The surface this binder is modelled to cover is a patch of beta strands and their adjoining loops on a fluoroacetyl-CoA-specific thioesterase-like domain-containing protein. It mixes hydrophobic, polar and charged side chains.

Target sequence: MVAIGQTGEASITVTHADTASAVALSSQDSFPAVLATARMIALMEVAAARVLTPMLKEGELSVGVVVNIKHSAATPVGGTAKAVATYLGTEGKLHRFRVEAFDDAGPIGEGDHARAIIATDRLLSGAARRKGP

The starting design, a helical minibinder of 89 residues: GKKETFFEKAERRLQKIVKEVAKESGLSEEQAQLVVYFLLSGYPTEKFTELLIKMQKITEKQFEKAKKVFKKKAKFKTRSDLYRKVAKQ

Predicted structure:
């Protein structure tokens, strides 16, 4: 059983692959070479998932359902980014978190995140049925 | 190693406050840590507060005392405030 107030953490050292510039899908997309918002969100998701790990049954994983995040500061390549997820409890079947991120200079983002615990085989089967010709 | 990161400095400062909250509120250190970290989230809604109290088997009086002690002893209200202060050091 995971307790309300319990935290999970995850950190990275920002590489070029973690930057917004690496998100470009073609040469015509142009984004700055600082930590991508999507990568900060991924770090927050890892932090939250780590909180839920002790309550997972065999064959279960958590998946993100709600992401409501603000990214307020740019972290350079080589900087350290750390996410903290604080467990707030359940709302229906959803496990809710406050998520926050920081770099060496202070806060860089914050928001609310919800995850569901799912049976992995069931999820993958459902995903396979969505595949078209 | 030998060099404490600013994240580690922030956590050490929190743990000192957790111990003070536990002592003055009649909570275990484990309970006090959960309460302090919950308050630091900046999102302690009435619903989540009720769940915390129920699941940790603490009283509303203990929770309110812990909240008051935290506000008095901490020179910051949120994790963001703490990290800003530690980052400037």

Every complex here is a computed model, and every outcome is a prediction rather than a measurement. Each mutant makes substitutions in the running best binder, initially the starting design, which cannot be placed on the target with confidence.

## Mutant 1: L34Y

What's the verdict on L34Y, in helix 2?

Prediction: Unfavourable, with weaker binding. Tyrosine puts a larger, partly polar ring in place of leucine. It may fit poorly, but neither version docks reliably enough to tell.

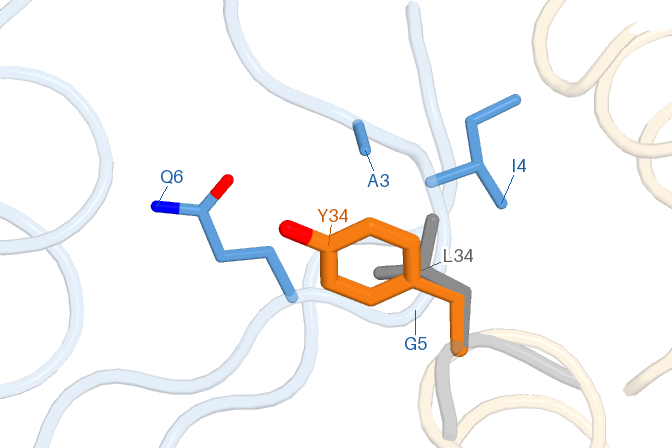
L34Y near target A3, I4, G5 and Q6, with the old side chain gray, the new one orange and target residues blue. Here and below, any dashes link polar atoms that lie close in one sampled model; only those that persist from model to model count as bonds in the text.

## Mutant 2: F7I

Is F7I, in helix 1, better, worse or a tie?

Prediction: Worse. Isoleucine stays hydrophobic but gives up phenylalanine's broad, flat face. Shape may therefore matter here, though there are no dependable contacts to confirm it.

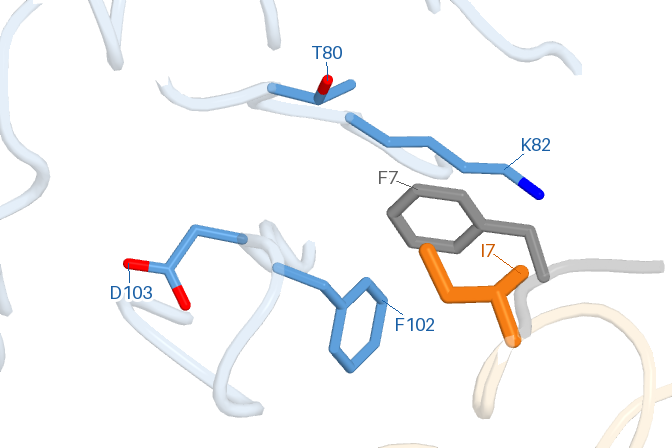
F7I near target T80, K82, F102 and D103.

## Mutant 3: R79E and R84E

Which way does affinity move with R79E and R84E?

Prediction: Downward. Two positive side chains on helix 5 become shorter and negative. The binder's placement remains uncertain, and neither reversal can be blamed individually.

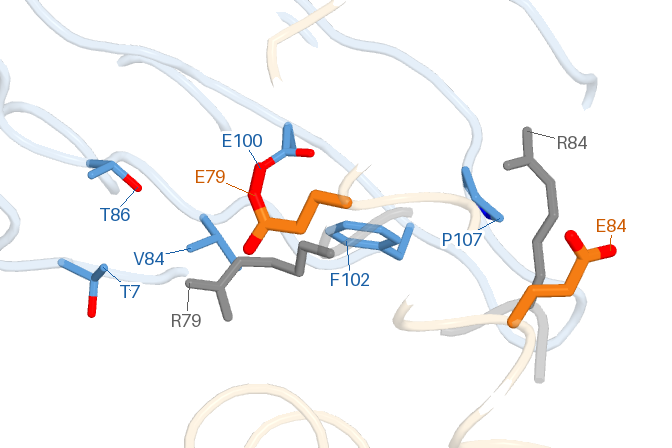
R79E and R84E near target V84, E100, F102 and P107.

## Mutant 4: S41L

What would you expect S41L to do to binding strength, if anything?

Prediction: Probably nothing. Trading a small hydroxyl group for hydrophobic bulk on helix 2 leaves the docking unresolved. The running best keeps serine.

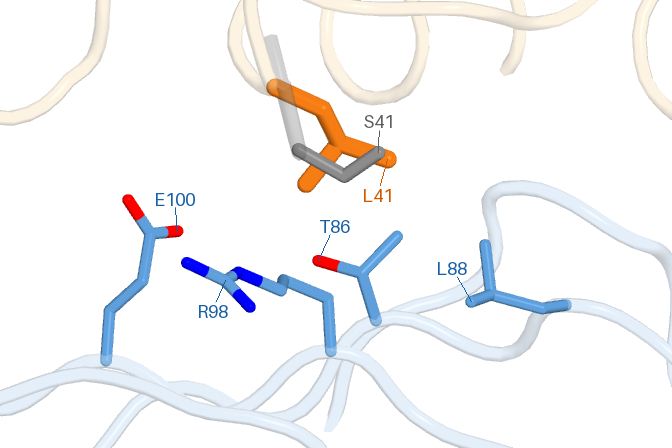
S41L near target T86, L88, R98 and E100.

## Mutant 5: F38V and R79K

Would a mutant with F38V and R79K outcompete the running best?

Prediction: No, plausibly it would lose. Helix 2 loses an aromatic ring, while helix 5 keeps its charge but loses arginine's flat guanidinium group. With no trustworthy complex, either could be responsible.

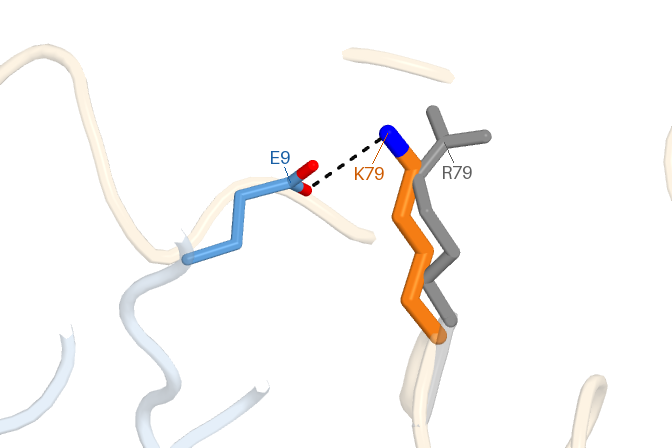
R79K near target E9, with the old binder laid onto the new pose.

## Mutant 6: M55F

Should we expect M55F to bind less well than the running best?

Prediction: Yes, weaker binding is expected. A rigid ring may be harder to accommodate on helix 3 than flexible methionine, although the models offer no firm contacts to show this.

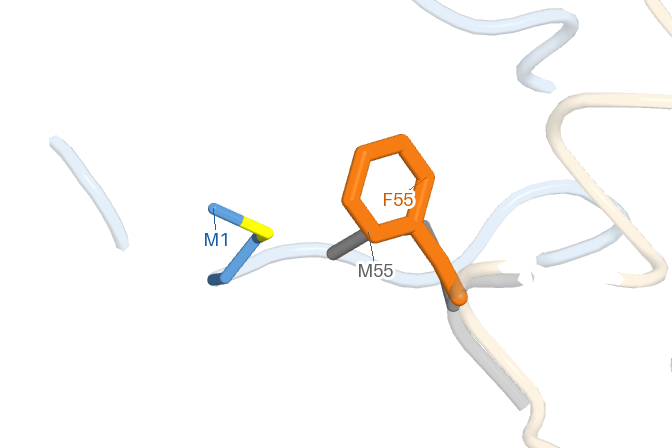
M55F near target M1.

## Mutant 7: R84M

What's the verdict on R84M?

Prediction: Neutral, with binding about the same. Methionine removes a charge from helix 5 while keeping a long side chain, suggesting that this charge is dispensable in the starting design. Placement stays uncertain, and arginine is retained.

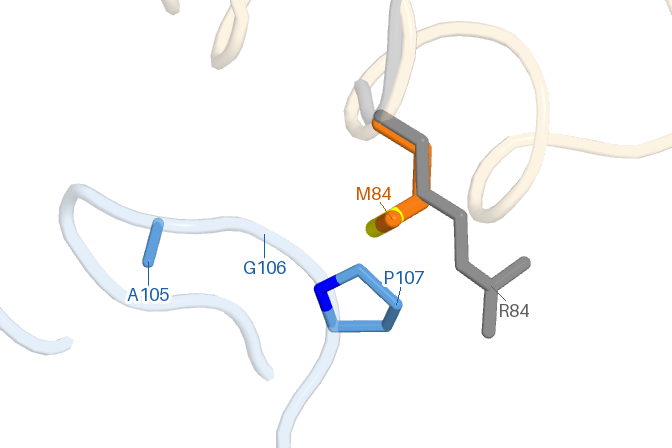
R84M near target A105, G106 and P107.

## Mutant 8: L40P

Better, worse or tie: which fits L40P?

Prediction: Worse. Proline lacks the backbone NH used in helical hydrogen bonds, so it may distort helix 2. That inference comes from general chemistry alone.

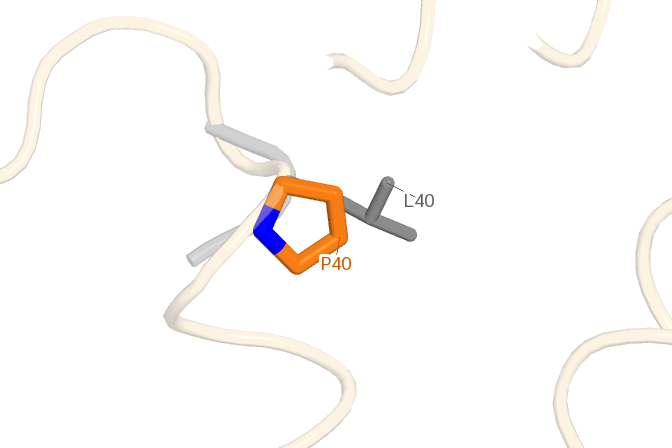
L40P, with no target residue close enough to be drawn.

## Mutant 9: R79G

In which direction does R79G move affinity?

Prediction: Downward. Glycine removes the whole side chain and tends to loosen helices. Without a settled pose, a lost interaction and a less stable helix 5 are both plausible.

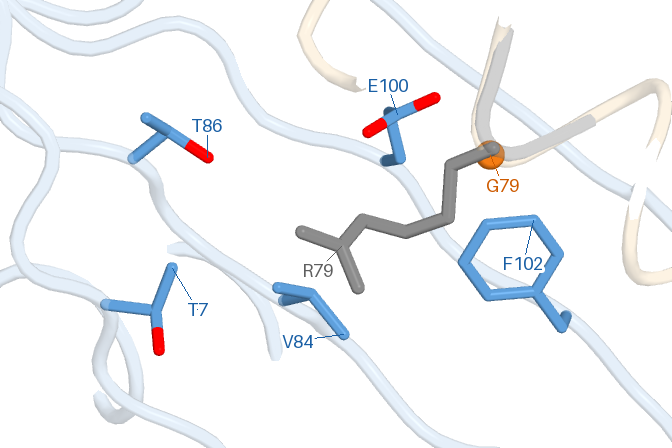
R79G near target V84, T86, E100 and F102.

## Mutant 10: F38Q and R84K

What might F38Q and R84K together do to binding?

Prediction: Probably weaken it. A polar amide replaces the ring on helix 2, and lysine preserves the charge on helix 5. The first is the larger chemical change, but nothing separates their effects.

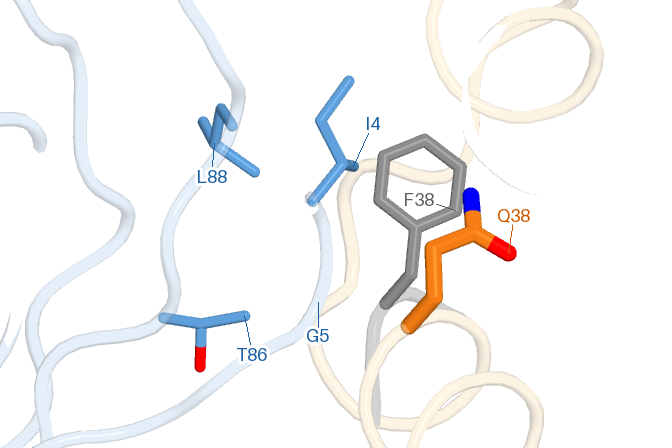
F38Q near target I4, G5, T86 and L88.

## Mutant 11: Y37V

Would Y37V beat the running best to the target?

Prediction: No, it would probably lose. Valine is smaller than tyrosine, has no side-chain hydrogen bonding and is less comfortable in a helix. Any of these could matter on helix 2, and the uncertain docking cannot distinguish them.

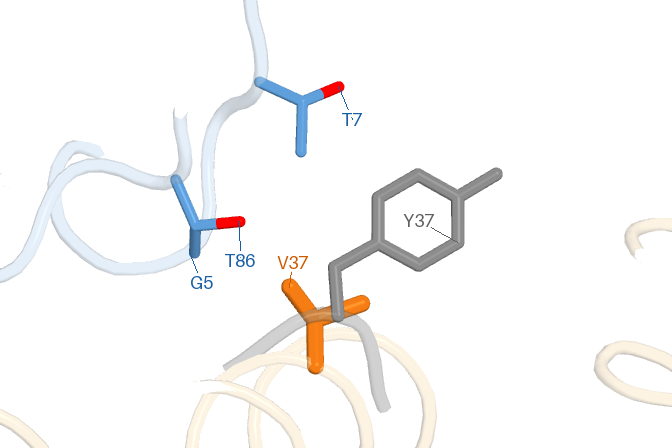
Y37V near target G5, T7 and T86.

## Mutant 12: F48M

Would one anticipate weaker binding from F48M, in helix 3?

Prediction: No, comparable binding is anticipated. The mutant does settle into a defined pose, with its flexible methionine against target L88. This hydrophobic pairing brings no clear advantage, so the starting design remains the running best.

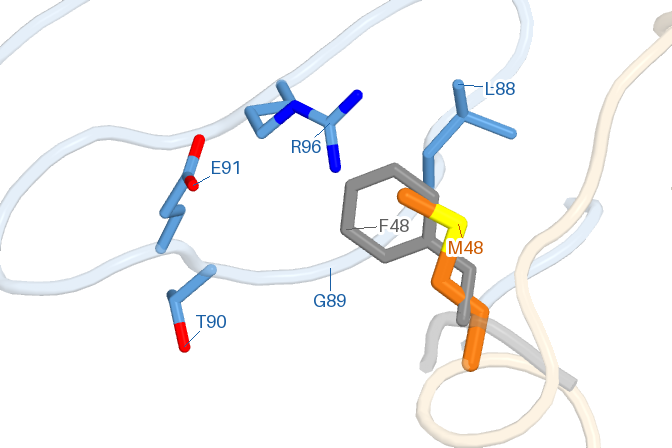
F48M near target L88, T90, E91 and R96.

## Mutant 13: F38N and Y43I

What's the verdict on F38N with Y43I?

Prediction: Unfavourable, as binding weakens. Helix 2 and the following loop each lose a ring, and no reliable pose emerges. Every mutant replacing binder F38 has fared worse, hinting that its ring is useful, but each carried a second substitution.

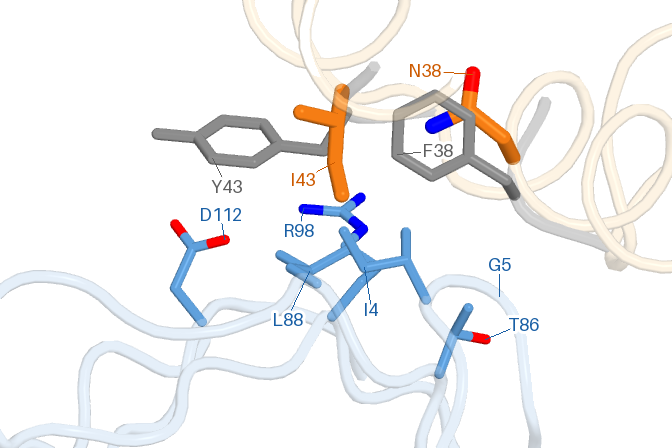
F38N and Y43I near target I4, T86, L88 and R98.

## Mutant 14: Y37N and S41T

Is the pair Y37N and S41T better, worse or a tie?

Prediction: Better. Helix 2, previously without a clear placement, now sits against the target's strands. Binder N37 hydrogen bonds to the backbone of target G5 and nestles against target G5 and T7. Binder T41 rests on target T86 and R98.

Asparagine's short amide plausibly suits an exposed stretch of backbone, while threonine adds a methyl group for packing. Neither is tested alone, so credit belongs to the pair. Both enter the running best.

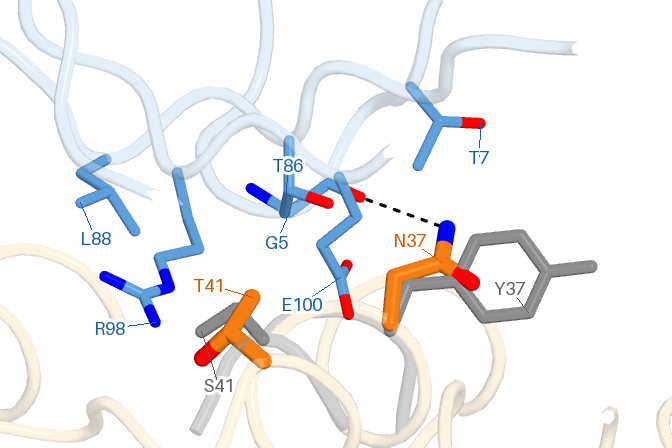
Y37N and S41T near target G5, T7, T86 and R98.

## Mutant 15: L51E

Where does affinity go with L51E, in helix 3?

Prediction: Nowhere much; it stays put. Leucine only grazes target I4, L88 and T90, whereas glutamate leans on target I4, presumably through its carbon stem. Binder F38 also reaches that isoleucine, but binder M55 leaves it, and binder K47 loses its packing and salt bridge with target E91. Gains and losses may cancel, and leucine stays.

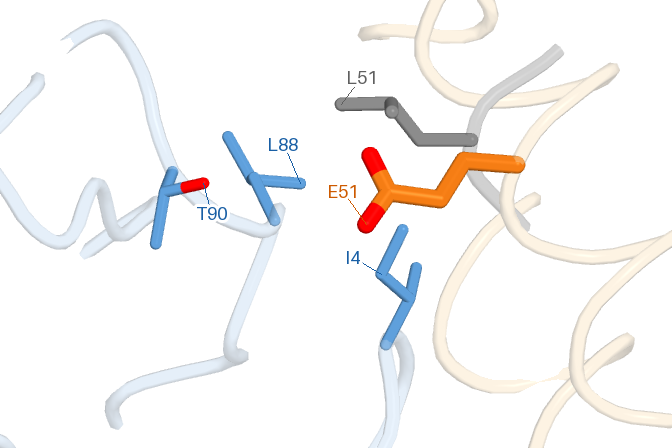
L51E near target I4, L88 and T90.

## Mutant 16: A87G

What effect, if any, should A87G have on binding?

Prediction: Probably none. Alanine's methyl group, near the end of helix 5, touches target A105, while glycine makes no lasting contact. That small interaction seems to contribute little. The running best is unchanged.

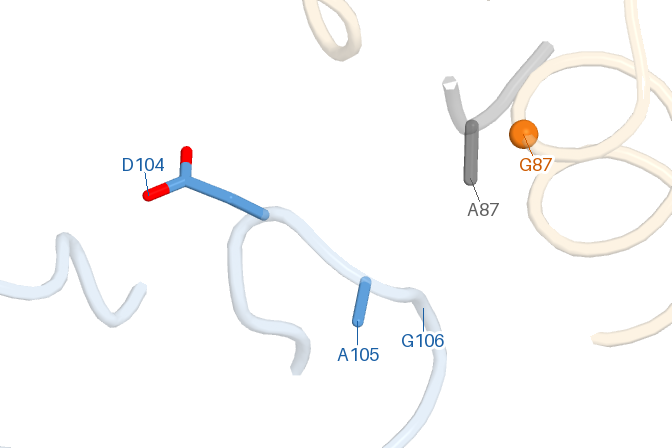
A87G near target D104, A105 and G106.

## Mutant 17: F6I

Would F6I, in helix 1, outcompete the running best?

Prediction: Yes, plausibly it would. Both side chains lie against target D104, so the local contact does not explain the gain. Elsewhere, binder F38 and L51 meet target I4, and binder Y83 meets target P107. Binder K47, M55 and Q56 stop packing against target E91, I4 and A3, respectively.

The smaller side chain may let the binder settle into better hydrophobic packing. F6I is carried forward.

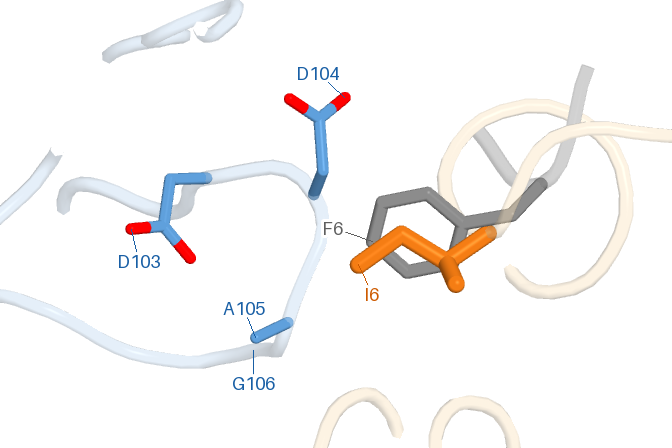
F6I near target D103, D104, A105 and G106.

## Mutant 18: L52Q

Should L52Q, in helix 3, bind less well than the running best?

Prediction: No, better binding is expected. Leucine sits against target I4, whereas glutamine has no steady partner on the target, and binder F48 also loses contact with target L88. These losses do not explain the improvement, though a polar amide may suit a partly exposed position. L52Q is kept.

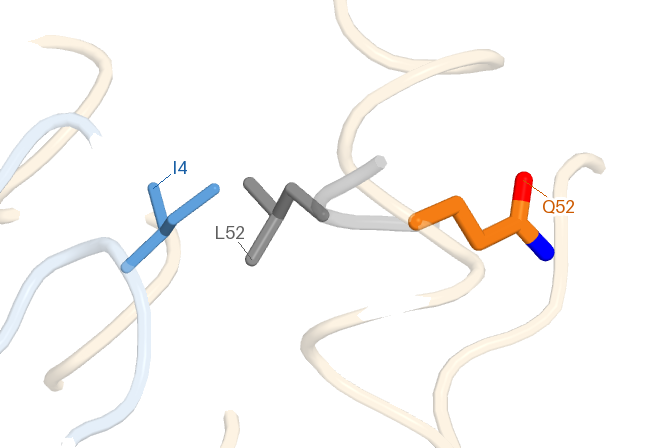
L52Q near target I4.

## The overall best

The best design combines F6I, Y37N, S41T and L52Q. It is predicted to bind far better than the start, with a confidently modelled interface.

Final sequence: GKKETIFEKAERRLQKIVKEVAKESGLSEEQAQLVVNFLLTGYPTEKFTELQIKMQKITEKQFEKAKKVFKKKAKFKTRSDLYRKVAKQ

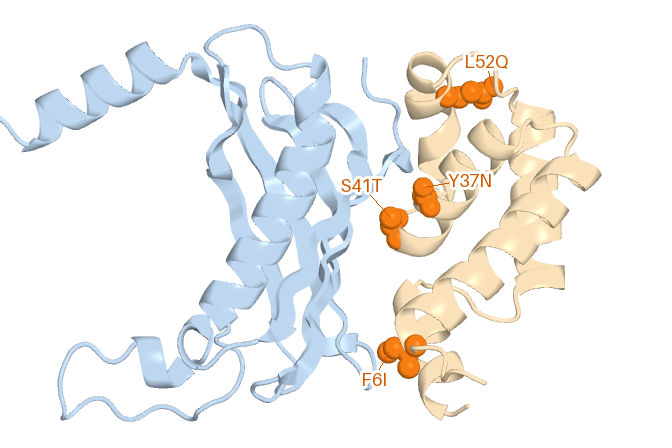
The whole final complex, with the target pale blue, the binder pale orange and side chains that differ from the start as orange spheres.

## What this target wants

The predictions favour compact polar residues at binder positions 37 and 41: asparagine to hydrogen bond with the backbone of target G5, paired with threonine against target T86 and R98. Hydrophobic packing surrounds them. Binder L34 covers target A3, G5 and Q6; binder F38, L51 and K54 gather around target I4; and binder F38 and Y43 meet target L88.

Across the patch, the rings of binder F7 and Y83 lie against target F102. Binder R79 joins them and forms a salt bridge with target E100, which suggests a need for a long, positive side chain. Binder S80, Y83 and R84 cover target P107. The models also prefer isoleucine to phenylalanine at binder position 6, and glutamine to leucine at 52.

Judging from mutants of the uncertainly placed starting design, the predictions disfavour new rings at binder positions 34 and 55, isoleucine at 7, valine at 37, proline at 40 and glycine at 79. Replacing binder F38 or making helix 5 more acidic also looks risky, though that evidence comes only from paired substitutions.